Designing a minibinder against a bacterial thioesterase

The target is a bacterial thioesterase, an enzyme that hydrolyzes thioester bonds, and the chain used here may be just one domain of it.

Target sequence: MMVQASDLASALPISTEDSFPEVFATSRMIALMELAAARAMKKTLNADQLSVGVGVDIKHMAATPKGKEVWAVATFTGMEGKLYMFTIEAFDEAGKIGEGRHSRAIVATERLLAGANKRFGK

The starting binder has 90 residues: SAAALRGLTVMVFPRASVIQMIRRIREANPGISDEELRRRLEETVREKFEQVARERGEDPEEALRNFEAESVDLDNPSEITVEVTNIPAN

The target's site includes a strand running from Val70 to Phe76. On one side lies a helix bearing Leu32, Leu35, Ala36, Arg39, Ala40 and Lys43, and on the other lie Glu89 and Phe91, with Glu69 and Glu93 in nearby loops. The binder pairs its first strand with the target strand and brings two helices alongside.

Nothing here is measured in a lab: the structures are predicted, and each outcome rests on a computed score for the interface. Every mutant is made from the baseline, meaning the best design so far. All mutations are in the binder, and target residues are marked as such.

1. Ser17→Thr leaves computed binding about the same, so the baseline stays. In the first helix, serine packs against target Glu69 and hydrogen bonds to the backbone of target Val70. Threonine does both and also reaches target Met1 and Met2, but these extra contacts at the chain's end bring no evident benefit.

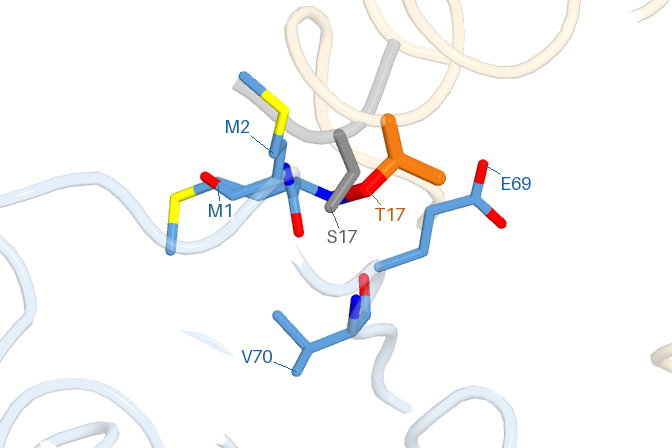
Ser17→Thr with target Met1, Met2, Glu69 and Val70, showing the old side chain in gray, the new one in orange and target residues in blue. Here and below, any dashes link polar atoms that lie close in one sampled model; the description keeps to bonds found in a majority of the models.

2. With Ser17→Thr + Gln51→Met + Glu55→Ala, computed binding goes up, and all three are carried forward. In the second helix, Gln51 touches target Trp71 and hydrogen bonds to the backbone of target Asp92, whereas methionine lies against both target Trp71 and Phe91. Ala55 keeps contact with target Phe91 but gives up target Gly95 and Lys96. Since Thr17 alone is neutral, the gain probably involves the other two, which offer this aromatic patch a less polar surface.

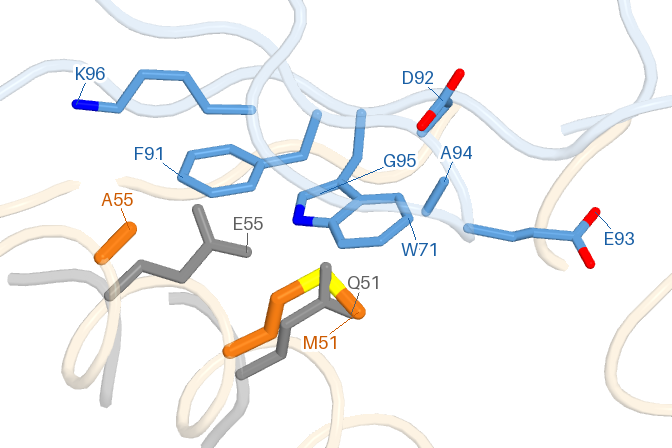
Gln51→Met and Glu55→Ala near target Trp71, Phe91, Asp92, Gly95 and Lys96.

3. Phe13→Ile is superior by the score and joins the baseline. Both side chains rest on target Trp71 from the first strand, and Met51 now also touches target Gly95. That small difference explains little, though isoleucine's β-branched shape may suit the strand better.

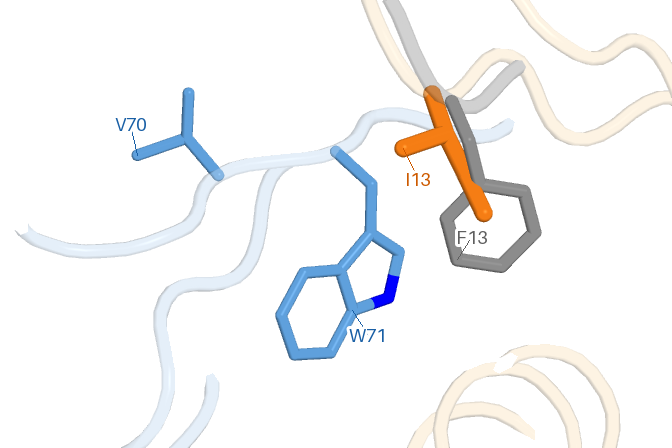
Phe13→Ile beside target Val70 and Trp71.

4. Leu5→Gly + Val10→Ala + Val12→Leu sends computed binding far down and is dropped. Leu5, in the opening loop, sits against target Lys43, Phe76 and Tyr84. Glycine holds none of these, and binder residues 1, 2 and 4 lose contacts too. In the first strand, Ala10 no longer reaches target Ala36, while Leu12 keeps valine's partners. The backbone pairing survives, so lost side-chain packing is the likelier cause.

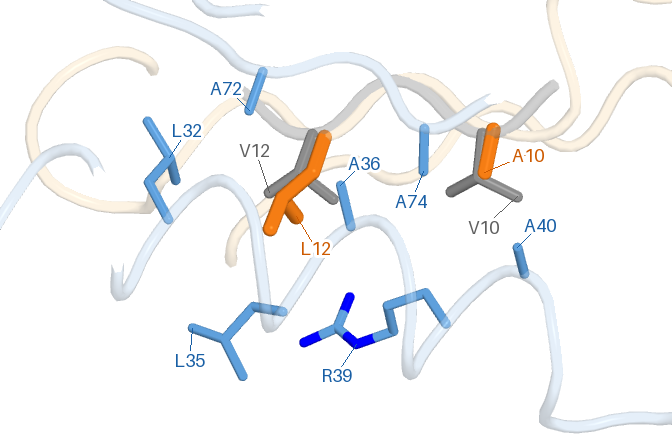
Val10→Ala and Val12→Leu with target Leu32, Leu35, Ala36, Ala40, Ala72 and Ala74.

5. Thr9→Asp + Thr81→Val is inferior by the score, leaving the baseline unchanged. Asp9, in the first strand, preserves the hydrogen bond to target Thr75 and adds packing there. Val81, in the third strand, still touches target Arg39 but lacks the hydroxyl that hydrogen bonds to it. That bond is a plausible cost, although Ala4 and Val10 also lose a contact each.

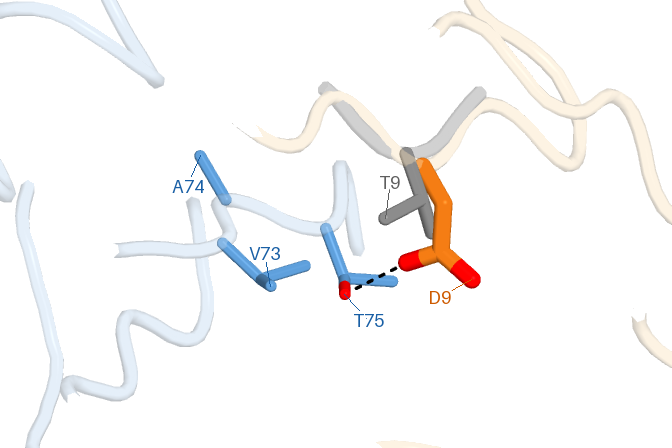
Thr9→Asp alongside target Val73, Ala74 and Thr75.

6. For Ser1→Leu + Arg24→Tyr + Val52→Leu, computed binding falls steeply, and the mutant is discarded. In the baseline, Ser1 makes a backbone hydrogen bond to target Thr44, Arg24 in the first helix forms salt bridges with target Glu69 and Glu93, and Val52 in the second fits against target Val73 and Phe91. The mutant cannot be placed reliably, so its contacts are unknown. Lost charge pairing and crowding at position 52 are both possibilities.

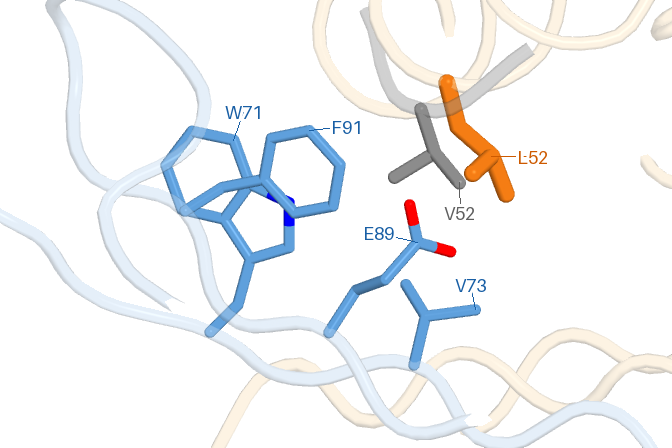
Val52→Leu among target Trp71, Val73, Glu89 and Phe91.

7. Ala2→Lys + Thr81→Val takes computed binding down and is not kept. Lys2 touches target Met79 from the opening loop just as alanine does. Val81 again loses the hydrogen bond to target Arg39 and now only grazes it. Two inferior mutants share this valine, which casts suspicion on it without isolating it.

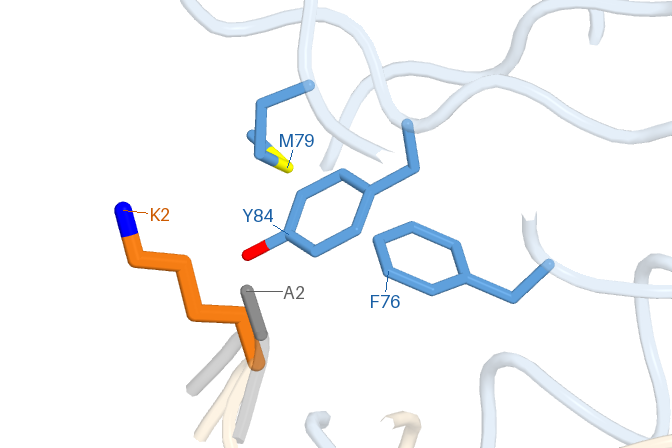
Ala2→Lys near target Phe76, Met79 and Tyr84.

8. Met51→Leu + Ala55→Glu + Arg56→Asp comes out inferior by the score, so the baseline stands. Leu51 retains the aromatic contacts but loses target Gly95, and Glu55 still touches target Phe91. Further along the second helix, Arg56 hydrogen bonds to target Thr75 and pairs with target Glu89. Aspartate instead puts a negative charge beside that glutamate, a likely penalty despite its new salt bridge to target Lys96.

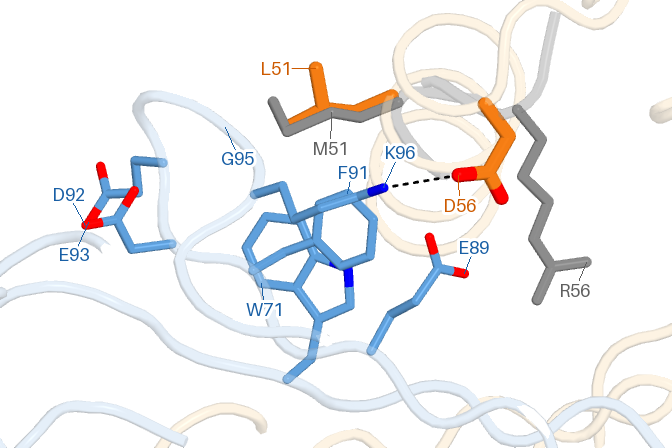
Met51→Leu and Arg56→Asp with target Trp71, Glu89, Phe91, Gly95 and Lys96.

9. Thr9→Asp + Ile22→Leu + Glu83→Phe raises computed binding and becomes the baseline. Asp9 keeps its hydrogen bond while packing against target Val73 and Thr75. Position 22, in the first helix, has no lasting target contact either way. In the third strand, Phe83 trades a salt bridge with target Lys43 for packing, presumably along the lysine's hydrocarbon stem. The credit cannot be divided, but Asp9 is evidently tolerated here, which points further toward Val81 in mutant 5.

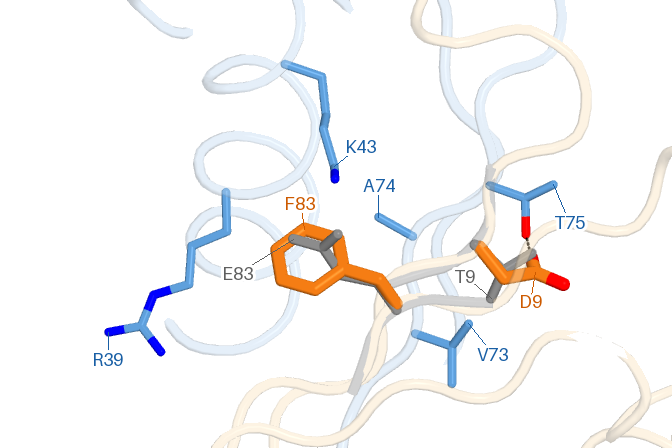
Thr9→Asp and Glu83→Phe with target Arg39, Lys43, Val73 and Thr75.

10. Lys48→Val is far inferior by the score and is set aside. From the second helix, lysine both lies against target Trp71 and forms a salt bridge with target Glu69. Valine manages only the packing. Pro14 also loses target Val70, and Met51 and Ala55 lose target Phe91, suggesting that the long, charged side chain helps seat this whole region.

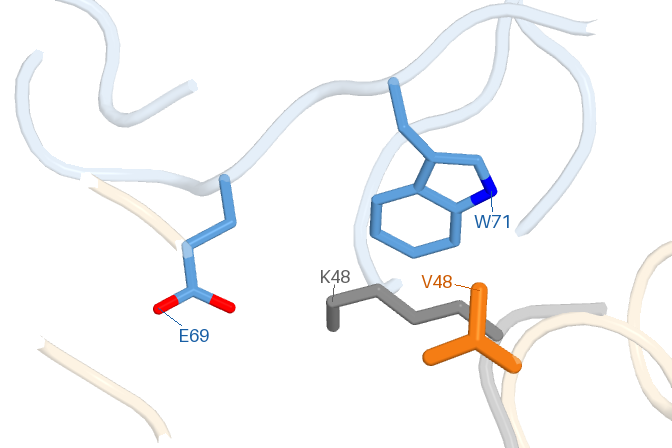
Lys48→Val beside target Glu69 and Trp71.

11. With Arg6→Glu + Arg24→Lys + Glu42→Val, computed binding goes down, and none is retained. Lys24 keeps the salt bridges to target Glu69 and Glu93, loop position 6 only brushes target Phe76 before and after, and position 42 in the second helix stays out of steady contact. The contacts do not explain this loss.

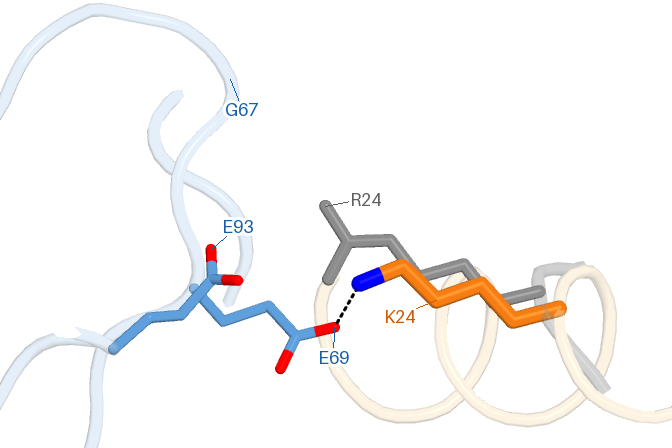
Arg24→Lys facing target Gly67, Glu69 and Glu93.

12. Arg24→Ile + Phe83→Lys drives computed binding sharply down and is rejected. Isoleucine forfeits the salt bridges to target Glu69 and Glu93. Lys83 loses the packing against target Lys43, perhaps because like charges repel. Ser1, Pro14 and Met51 shed contacts as well, while Ala4 gains a backbone hydrogen bond to target Lys43. Either mutation, or both, could be responsible.

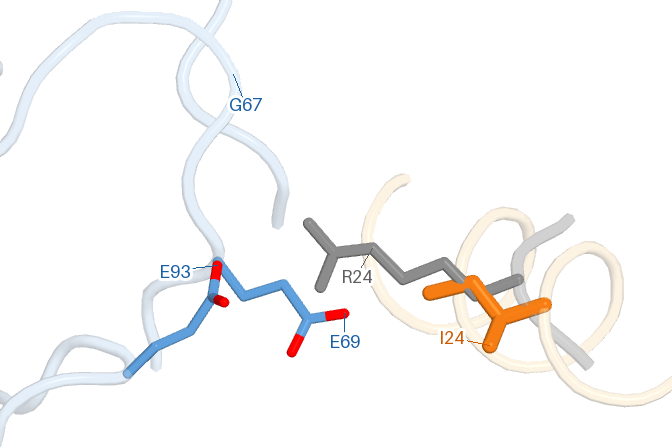
Arg24→Ile with target Gly67, Glu69 and Glu93.

13. Leu64→Ala + Phe67→Leu is superior by the score, and both enter the baseline. They lie in the third helix and second strand, respectively, with no steady target contact before or after. Any explanation must be indirect, such as smaller side chains adjusting the binder's own packing.

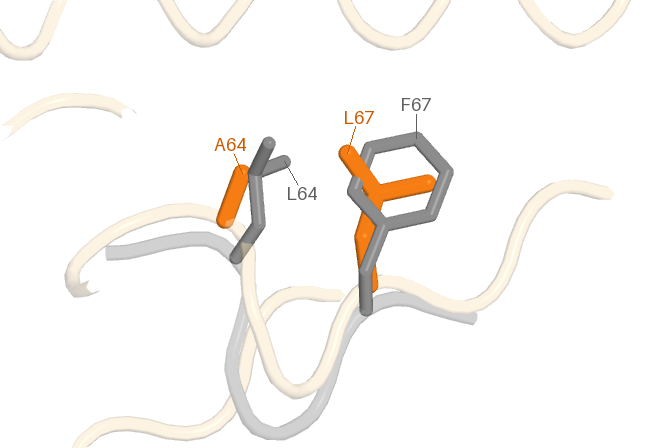
Leu64→Ala and Phe67→Leu, with no target residue near enough to draw.

14. Val12→Leu + Arg56→Ala + Phe83→Ile lowers computed binding and is not carried forward. Leu12 adds target Arg39 to its contacts with target Leu32, Leu35 and Ala36, but Asp9 loses target Val73 and Val10 loses target Ala36, as if the strand were nudged. Ala56 reaches neither target Thr75 nor Glu89, while Ile83 still touches target Lys43. The missing arginine and the bulkier residue 12 are both reasonable suspects.

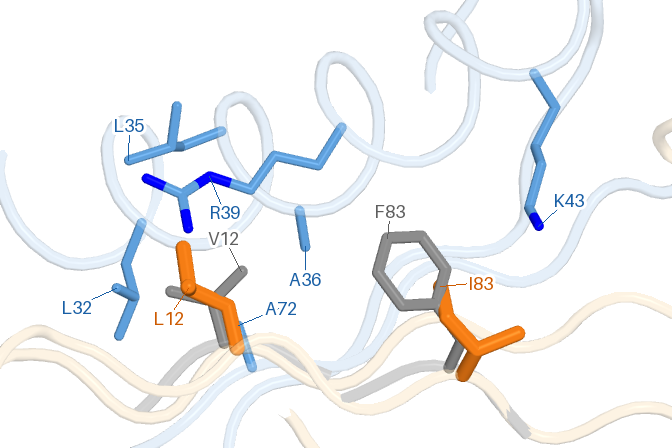
Val12→Leu and Phe83→Ile with target Leu32, Leu35, Ala36, Arg39 and Lys43.

15. Leu5→Tyr is greatly inferior by the score, so leucine stays. Tyrosine holds none of leucine's contacts with target Lys43, Phe76 and Tyr84, and Ser1, Ala4 and Leu8 also lose contacts. Together with the glycine in mutant 4, this suggests a spot that suits a medium aliphatic side chain and cannot readily take a larger, more polar ring.

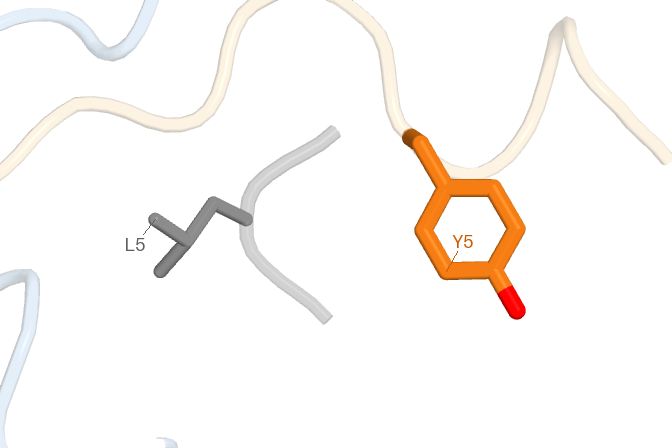
Leu5→Tyr, with the old binder laid onto the new pose and no target residue near enough to draw.

16. With Lys48→Phe, computed binding goes down a long way, and the baseline holds. The ring touches target Trp71, but the salt bridge to target Glu69 and a backbone hydrogen bond to target Trp71 disappear. Leu8, Val10 and Pro14 lose contacts too. Small and large nonpolar replacements both fare badly, so lysine's charge is probably what matters.

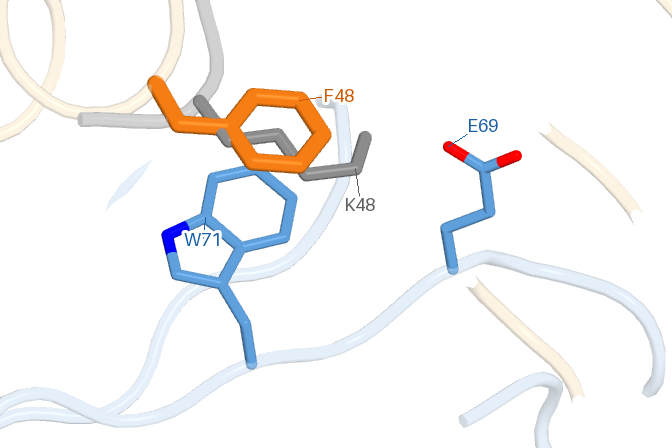
Lys48→Phe next to target Glu69 and Trp71.

The best design overall is mutant 13, whose computed binding is far above that of the start, with a confidently predicted interface. It carries Thr9→Asp + Phe13→Ile + Ser17→Thr + Ile22→Leu + Gln51→Met + Glu55→Ala + Leu64→Ala + Phe67→Leu + Glu83→Phe.

Final sequence: SAAALRGLDVMVIPRATVIQMLRRIREANPGISDEELRRRLEETVREKFEMVARARGEDPEEAARNLEAESVDLDNPSEITVFVTNIPAN

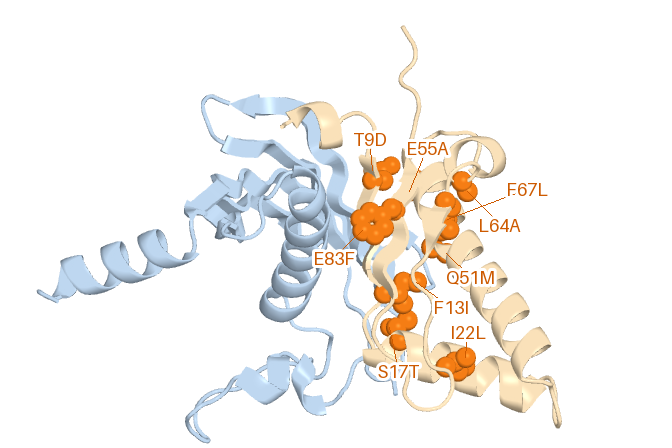
The final complex, with the target in pale blue, the binder in pale orange and side chains that differ from the start as orange spheres.

Against this target, the predictions favor a binder strand whose backbone pairs with target Ala72 and Ala74, with valines at 10 and 12 facing the target helix and isoleucine over phenylalanine at 13. They favor leucine at 5 against target Phe76 and Tyr84, and a nonpolar face of Met51, Val52 and Ala55 over target Trp71, Val73 and Phe91.

Around that packing, they favor positive charges matched to the target's glutamates: Lys48 for target Glu69, Arg24 for target Glu69 and Glu93, and Arg56 for target Glu89. A hydroxyl at 81 appears to suit target Arg39, and phenylalanine at 83 fits against target Lys43.

Single mutations support the choices at 5, 13 and 48, while the rest are inferred from combinations. The clearest things to avoid are tyrosine at 5 and nonpolar residues at 48. More tentatively, the predictions also disfavor glycine at 5, leucine at 12, valine at 81, replacing Arg24 or Arg56, and placing like charges beside target Glu89 or Lys43.